Scientist: The target is a GFA family protein: MALFVCHCNECRRQSASAFGMSYLAPRDDLRLLQGSPKNWQRQADSGNTVNCFFCPVCGTLLWHENSGSPETVTVKAGSLDEPVDFADAIHIWVSRKLPGVDVPQGAAQFLEEPT

The starting antibody Fv, numbered sequentially along each chain, is: VH: EVQLVESGGGLVQPGGSLRLSCAASGFKYPFLEMNWVRQAPGKGLEWVGEIIDLGILKTTHYAESVKGRFTISRDDSKNSLYLQMNSLKTEDTAVYYCARGSKVTYGDNNDEYGLAPWGQGTTVTVSS VL: DIVMTQTPLSLSVTPGQPASISCKSSQSVDYDDDYTYFNWVLQKPGQSPQRLIYEASKRASGVPDRFSGSGSGTDFTLKISRVEAEDVGVYYCMQYRKGVTFGQGTKLEIK

Co-folded model of the target and the binder:
């Protein structure tokens, strides 16, 4: 399961960080450990709807869904109990990358979303 | 040095099928985006299609002239790219190139956006 | 589809003289005015195509500084300040914002 490091403005705002970190997973693999998530929606530049799910108790982002890829979910890697694995991370939206954030040589870099 | 080598070209009748391969070597990491481009004799470059392979998410896009007839795929190792060509027409006669890119880079000195490197090409002739 | 239209389609240039090739796209190939999905590609006789200019204006590794690219949006120009014998070949403009589309090519010959 590949890690995506997203440098877009929205992922930076939602993570309150330099970038967002997510695993792309099949929807059927999504399992809630506890809580009753809430959601909100935004439009992506592609015209697709993005549903962002969060914990209403602590505000932690948990996952989001994109209408253009309904069979997959984007799980927020920083919200998992397991340490984030940056090996073979794919960097997307590097056109919005903050100065001073380095992308390792050999890591894949897309200017925008891959598709 | 990264090298791309196409193979599988040849002579085929109209309506026939042919499968081209592109082998990548000399790379440190699998290429996530690959393209096929063709050039008919004495003509310009024409994009055929792309594959972006992110594991569980794989997307392909094709030029209108080949949509429904050509299919781009990769092997599990991501070392080989294929172009399956069905229902071939005489206007499909061309040299076929594979190329890395266009929307992804890997951050080394020779790896900027756009199509690079290109293979040497393999010739497909569709003729009675 | 985004159509790329090159002019001229053929150039014959005396060595040492400048050359200029224009390319127009049917729609903008910029993203947010900061990034341009536009390259120039050179195919020398008997060779595979090679990247010449990327992001409209940046020279690929190994490309001499007599080559320069400019433009944005829908209008792009490749200039060669002093044409040399090794510059012969066919020059293509290329967009990669929506699929990939090439211009018709401009054949550069030495006169």
């Amino acid at each position: 399961m590949a890690l995506f490091v997203c440098h877009c403005n929205e992922c930076r705002r939602q993570s309150a960080s330099a970038f967002g970190m997510s695993y792309l997973a099949p929807r059927d693999d999504l399992r809630l450990l506890q809580g009753s998530p809430k959601n909100w929606q935004r439009q992506a530049d592609s015209g697709n709807t993005v549903n962002c799910f969060f914990c209403p108790v602590c505000g932690t982002l948990l996952w989001h869904e994109n209408s253009g890829s309904p069979e997959t979910v984007t799980v927020k890697a920083g919200s998992l109990d397991e340490p984030v694995d940056f090996a073979d991370a794919i960097h997307i939206w590097v056109s919005r990358k903050l100065p001073g954030v380095d992308v390792p040589q050999g890591a894949a870099q897309f200017l925008e979303e891959p598709t | 040095e990264v090298q791309l080598v196409e193979s599988g070209g040849g002579l085929v009748q109209p309506g026939g099928s042919l499968r081209l391969s592109c082998a990548a070597s000399g790379f440190k990491y699998p290429f996530l985006e690959m393209n096929w481009v063709r050039q008919a004799p004495g003509k310009g470059l024409e994009w055929v299609g792309e594959i972006i392979d992110l594991g569980i998410l794989k997307t392909t896009h094709y030029a209108e002239s080949v949509k429904g007839r050509f299919t781009i795929s990769r092997d599990d190792s991501k070392n080989s790219l294929y172009l399956q060509m069905n229902s071939l027409k005489t206007e499909d006669t061309a040299v076929y190139y594979c190329a890395r890119g266009s929307k992804v880079t890997y951050g080394d000195n020779n790896d900027e956006y756009g199509l690079a490197p290109w293979g040497q090409g393999t010739t497909v002739t569709v003729s009675s | 589809d985004i159509v790329m239209t090159q002019t001229p389609l053929s150039l014959s240039v005396t060595p040492g003289q400048p050359a200029s090739i224009s390319c127009k796209s049917s729609q903008s190939v910029d993203y947010d005015d900061d990034y341009t999905y536009f390259n120039w590609v050179l195919q020398k006789p008997g060779q595979s195509p090679q990247r010449l200019i990327y992001e409209a204006s940046k020279r690929a590794s190994g490309v001499p500084d007599r080559f320069s690219g400019s433009g944005s949006g829908t209008d792009f120009t490749l200039k060669i300040s002093r044409v040399e014998a090794e510059d012969v070949g066919v020059y293509y403009c290329m967009q990669y914002r929506k699929g990939v589309t090439f211009g018709q090519g401009t054949k550069l010959e030495i006169k």

Colleague: Every structure and outcome here is a computed prediction, with no binding measurements behind it.

Scientist: VL Tyr35 rests against the target's Ser95 and Leu111. Would VL Y35N tighten or loosen the grip?

Colleague: Neither, the prediction suggests, so the baseline stays. Asparagine only grazes those residues, while VL Tyr31 gains contact with target Ser95, perhaps offsetting the lost ring.

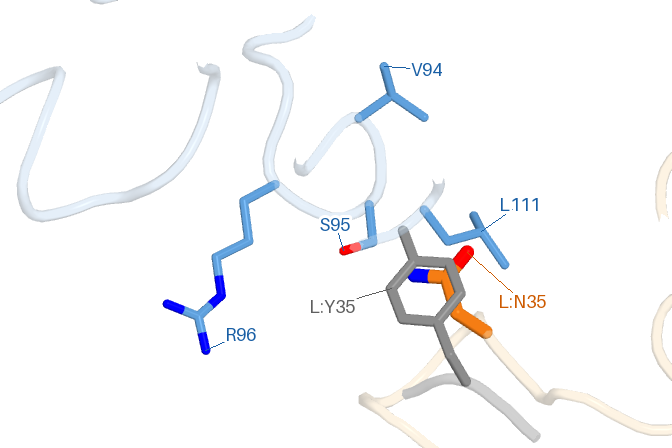
VL Y35N is shown with the old side chain gray, the new one orange, and target Val94, Ser95, Arg96 and Leu111 blue. In every panel, a dashed line is a polar contact in that particular model; the text follows the consensus of the predictions, so the two can differ.

Scientist: VH Tyr106 lies against target Gly106 and Ala108, sharing a backbone hydrogen bond with the glycine. What follows from VH Y106I with VL Y35T?

Colleague: Decline, and a steep one in predicted binding. The antibody cannot be placed reliably, so contacts cannot say which replacement is responsible. Neither is kept.

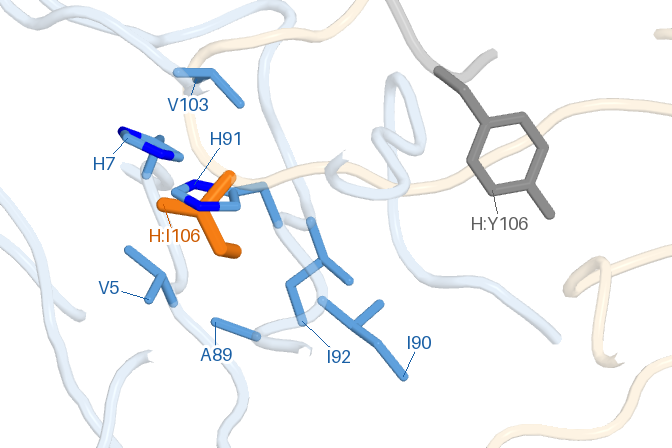
VH Y106I is laid onto the earlier pose, with target residues including Ala89, Ile90, His91 and Ile92.

Scientist: VH Ile52 touches target Pro114, and VH Ile56 meets target Leu24, Ala25 and Pro26. Does VH I52M with VH I56F strengthen binding?

Colleague: Yes, predicted binding strengthens, and both enter the baseline. Methionine keeps target Pro114 and adds Phe110, while phenylalanine keeps its patch and reaches target Thr72. The longer, flexible chain and the broad ring probably cover these largely nonpolar surfaces better, though their contributions cannot be separated. The gain comes despite lost contacts with target Gln109 and Thr115.

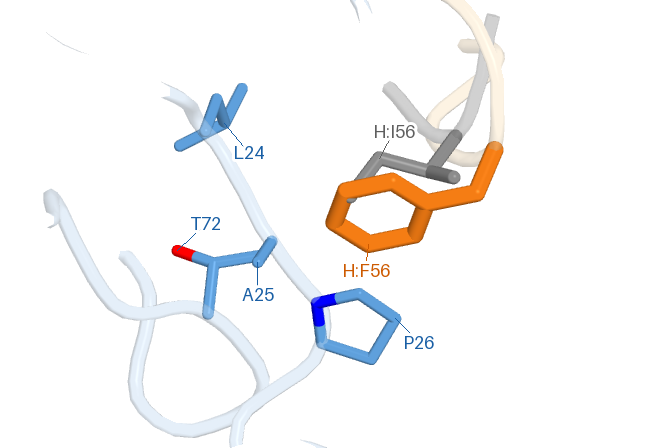
VH I56F appears beside target Leu24, Ala25, Pro26 and Thr72.

Scientist: VH Thr59 brushes target Thr115, and VL Tyr37 touches and hydrogen-bonds to target Glu112. How would VH T59L with VL Y37H change the interaction?

Colleague: It is expected to weaken it greatly, so both are dropped. No dependable arrangement emerges. Histidine may be too short to reproduce the tyrosine's hydrogen bond, but the leucine could also contribute.

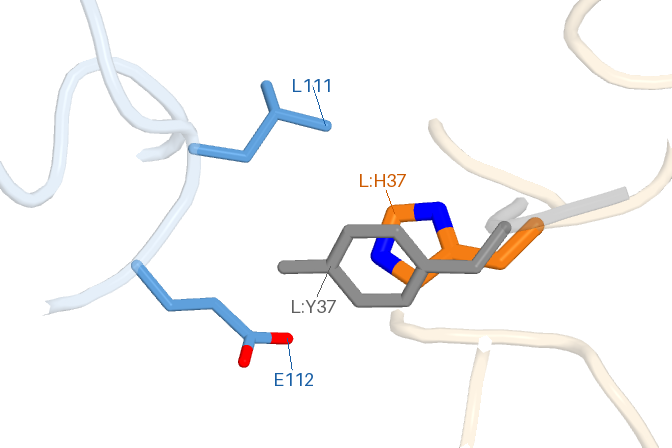
VL Y37H appears with target Leu111 and Glu112.

Scientist: VH Phe56 covers target Leu24, Ala25, Pro26 and Thr72, while VL Tyr35 still meets target Ser95 and Leu111. What is the net effect of VH F56R with VL Y35I?

Colleague: A net loss in modelled binding, leaving the baseline unchanged. Arginine retains only target Pro26, whereas isoleucine preserves the tyrosine's contacts and VL Asp34 gains a salt bridge to target Arg96. Trading a nonpolar ring for a charged chain seems the likelier cost.

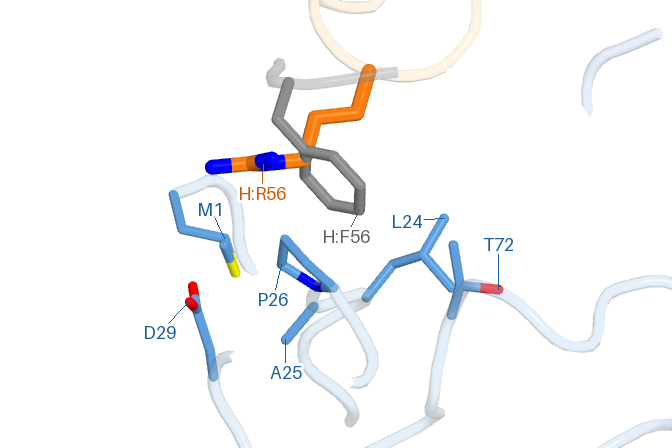
VH F56R appears among target residues including Leu24, Ala25, Pro26 and Thr72.

Scientist: VH Gly107 scarcely reaches target Gln109. Would VH G107Y, with VL Y35F beside target Ser95 and Leu111, tighten or loosen the grip?

Colleague: Loosen it, by prediction, so neither stays. Both positions keep their contacts and VH Thr105 regains packing with target Gln109, but VH Tyr106 loses its backbone hydrogen bond to target Gly106. Glycine may permit a loop shape that tyrosine disfavors, although this design does not isolate that replacement.

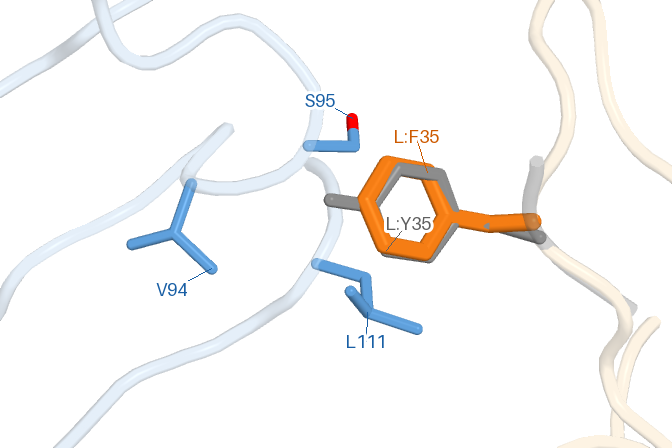
VL Y35F appears with target Val94, Ser95 and Leu111.

Scientist: VH F56Y adds a hydroxyl to the ring lying on target Leu24, Ala25, Pro26 and Thr72. Does that alone strengthen binding?

Colleague: No, predicted binding gets much weaker, and phenylalanine stays. There is no trustworthy pose to inspect, but the hydroxyl may crowd the patch or become buried without a hydrogen-bonding partner.

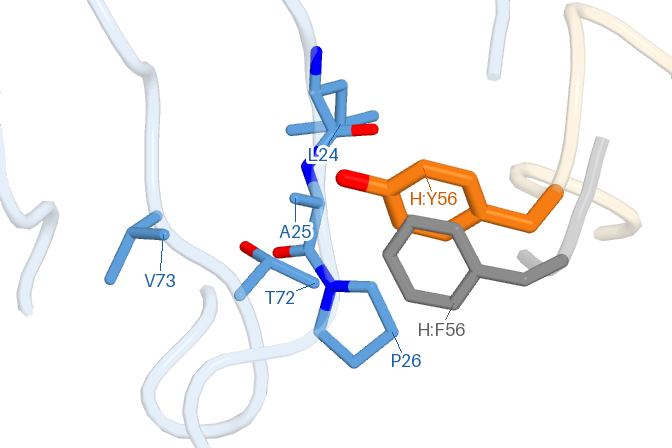
VH F56Y is laid onto the earlier pose, with target Leu24, Ala25, Pro26, Thr72 and Val73.

Scientist: How would VH Y106K, replacing the tyrosine against target Gly106 and Ala108, change the interaction?

Colleague: It would weaken it sharply in the model, so the baseline holds. The antibody's placement becomes uncertain. Lysine could in principle make the same backbone hydrogen bond, which suggests that the ring matters, perhaps as a flat cover for these small residues. The earlier isoleucine design fits that reading.

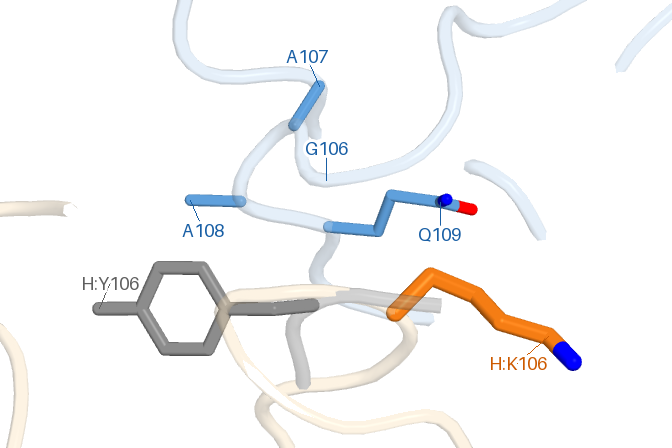
VH Y106K appears with target Gly106, Ala107, Ala108 and Gln109.

Scientist: VL Tyr31 contacts target Trp93, Arg96 and Glu112. Give me a verdict on VL Y31K combined with VH F56Y at the target's Leu24 patch.

Colleague: Decline. The predicted loss is large, no reliable pose emerges, and neither replacement is kept. VH F56Y does this alone too, so the design says little about the lysine.

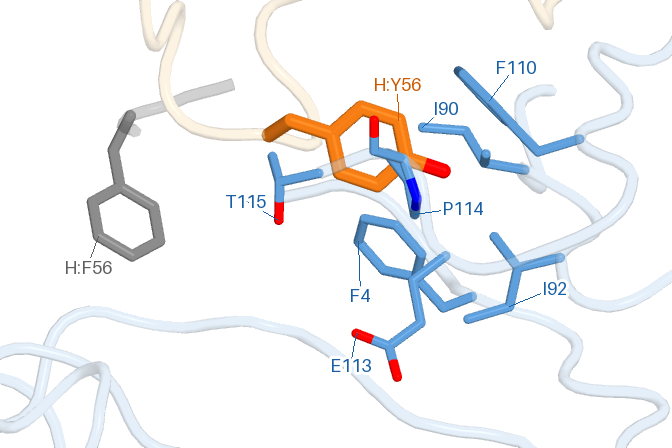
VH F56Y is laid onto the earlier pose, with target residues including Phe4, Ile90, Phe110 and Pro114.

Scientist: What is the net effect of VL Y31S, which puts serine where that tyrosine meets target Trp93, Arg96 and Glu112?

Colleague: A net gain in predicted binding, and this becomes the baseline. Serine only skims target Glu112, but VL Asp33 takes over the salt bridge to target Arg96 from VL Asp32 and hydrogen-bonds to target Ser95. The smaller residue probably lets the loop settle differently, enough to outweigh bringing VL Asp33 near the similarly charged target Glu112.

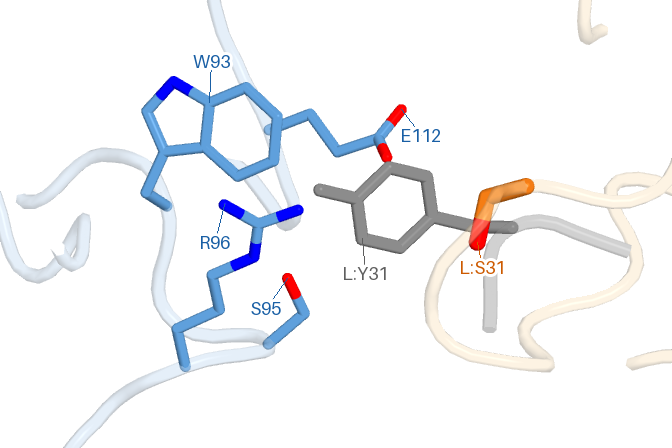
VL Y31S appears with target Trp93, Ser95, Arg96 and Glu112.

Scientist: VH Lys103 leans on target Phe110. Would VH K103F tighten or loosen the grip?

Colleague: Loosen it considerably, as modelled, so lysine remains. Phenylalanine makes only glancing contact with target Gln109, Phe110 and Leu111. Lysine's flexible hydrocarbon stem may lie along the target's ring in a way that a rigid ring cannot.

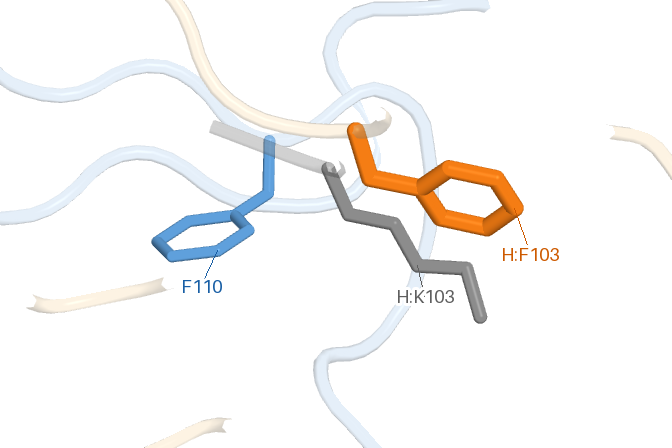
VH K103F appears beside target Phe110.

Scientist: VH Leu57 lightly touches target Leu24. VL Asp33 bonds with target Ser95 and Arg96, close to Glu112. What comes of VH L57I with VL D33N?

Colleague: Decline, in computed binding, and both are set aside. Isoleucine's contact is just as faint. Asparagine hydrogen-bonds to target Arg96 and Glu112 but gives up the salt bridge and the Ser95 bond. The charge pair is plausibly worth more than relief from repulsion, though the isoleucine may share responsibility.

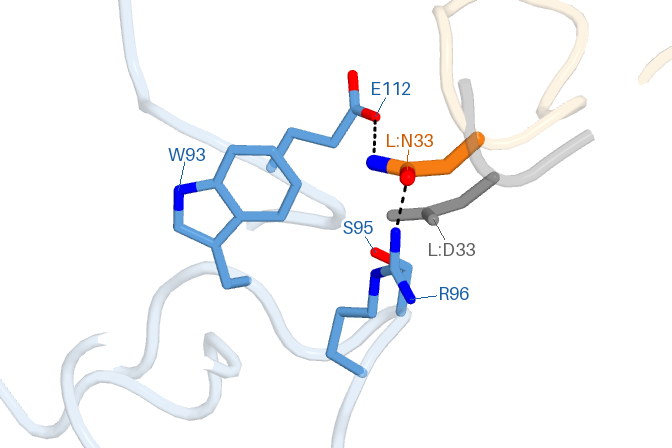
VL D33N appears with target Trp93, Ser95, Arg96 and Glu112.

Scientist: In this baseline, VH Tyr29 touches and hydrogen-bonds to target Asp88, and VL Tyr35 sits against target Leu111. Does VH Y29P with VL Y35N strengthen binding?

Colleague: Yes, it is predicted to, and both join the baseline. Proline has no lasting target contact, while asparagine hydrogen-bonds to target Ser95 and Glu112. VL Ser31 also bonds to that glutamate, and VL Asp33 no longer sits close to it, though it loses its bond to target Ser95. VH Tyr113 gains packing with target Gln109 and Phe110.

VL Y35N alone makes little difference in the starting design, so its value may depend on neighboring VL Ser31, or the proline may help by shaping its own loop.

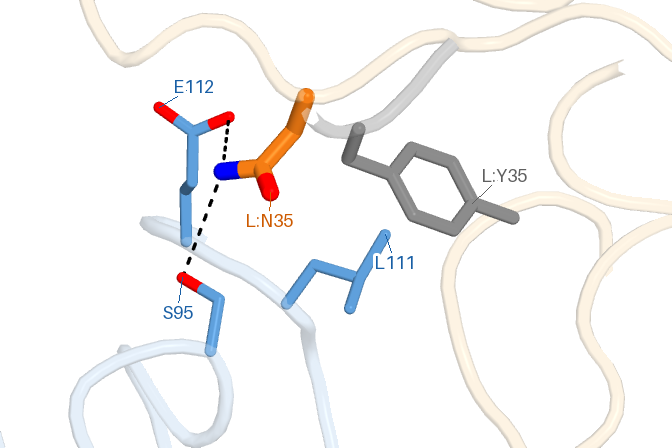
VL Y35N appears with target Ser95, Leu111 and Glu112.

Scientist: VH Phe56 still covers target Leu24, Ala25, Pro26 and Thr72, and VH Leu57 now rests on that leucine too. How would VH F56N with VH L57N change the interaction?

Colleague: It would weaken it severely, the prediction says, so the baseline stands. No convincing complex emerges. Two small polar amides probably make a poor cover for this nonpolar patch.

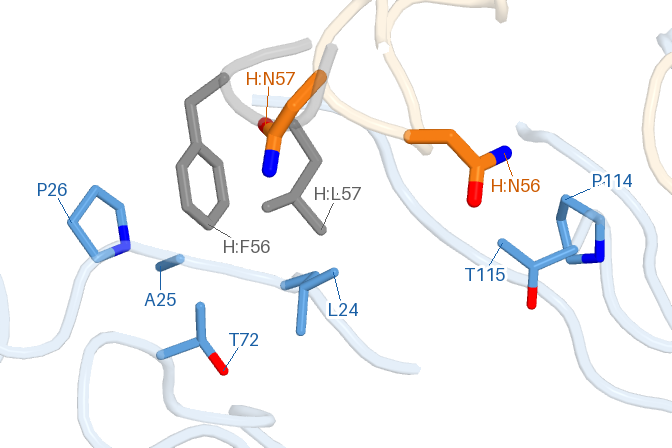
VH F56N and VH L57N are laid onto the earlier pose, with target residues including Leu24, Ala25, Pro26 and Thr72.

Scientist: VH Lys103 contacts target Phe110, and VH Asp111 hydrogen-bonds to target Gln109. What is the net effect of VH K103R with VH D111E?

Colleague: Essentially no net effect is predicted, and neither is carried forward. Arginine keeps the contact with target Phe110, consistent with a long, flexible chain suiting that spot. Glutamate loses the hydrogen bond, which may be dispensable or compensated for.

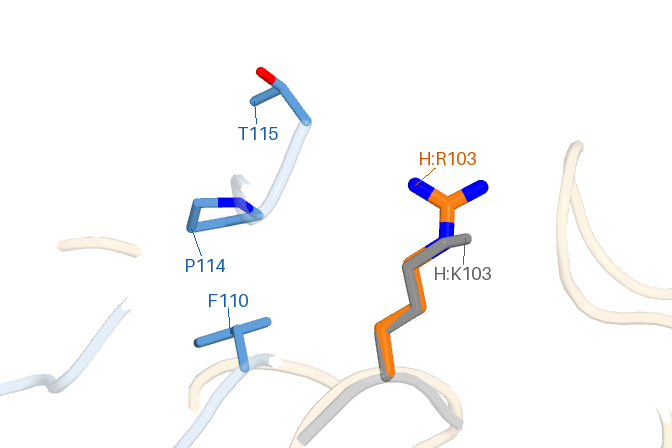
VH K103R appears with target Phe110, Pro114 and Thr115.

Scientist: Which design is best overall?

Colleague: The one carrying VH Y29P, I52M and I56F with VL Y31S and Y35N. Its predicted binding is far better than the starting design's, with moderate confidence in the interface. Its sequence is: VH: EVQLVESGGGLVQPGGSLRLSCAASGFKPPFLEMNWVRQAPGKGLEWVGEIMDLGFLKTTHYAESVKGRFTISRDDSKNSLYLQMNSLKTEDTAVYYCARGSKVTYGDNNDEYGLAPWGQGTTVTVSS VL: DIVMTQTPLSLSVTPGQPASISCKSSQSVDSDDDNTYFNWVLQKPGQSPQRLIYEASKRASGVPDRFSGSGSGTDFTLKISRVEAEDVGVYYCMQYRKGVTFGQGTKLEIK

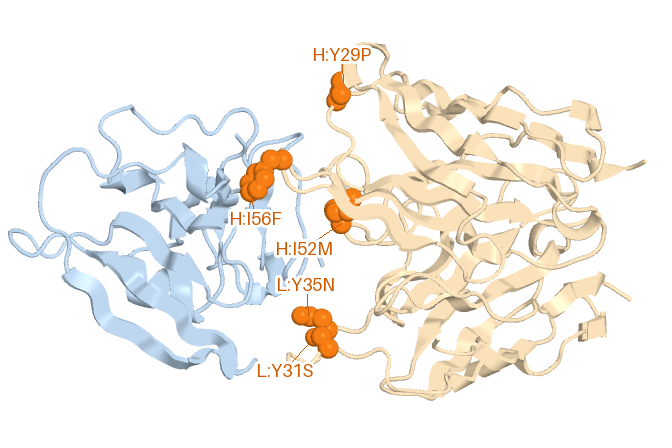
The final complex shows the target in pale blue and the binder in pale orange, with side chains that differ from the start as orange spheres.

Scientist: What does this target want from a binder?

Colleague: The predictions favor nonpolar coverage of two areas. VH Phe56 and Leu57 cover the patch around target Leu24, while VH Leu32, Met52, Leu54 and Val104 gather around target Ile90, Phe110 and Pro114. VH Thr105 and Tyr106 pair with the target's backbone, and a long, flexible, positive side chain suits VH position 103.

On the polar side, they favor small hydrogen-bonding residues at VL positions 31 and 35, VL Tyr37 against target Glu112, and a negative charge at VL position 33 for target Arg96. They argue against polar groups at VH position 56, even one added hydroxyl, against phenylalanine at VH position 103, and against removing the ring of VH Tyr106. Less certainly, they discourage adding bulk at VH Gly107.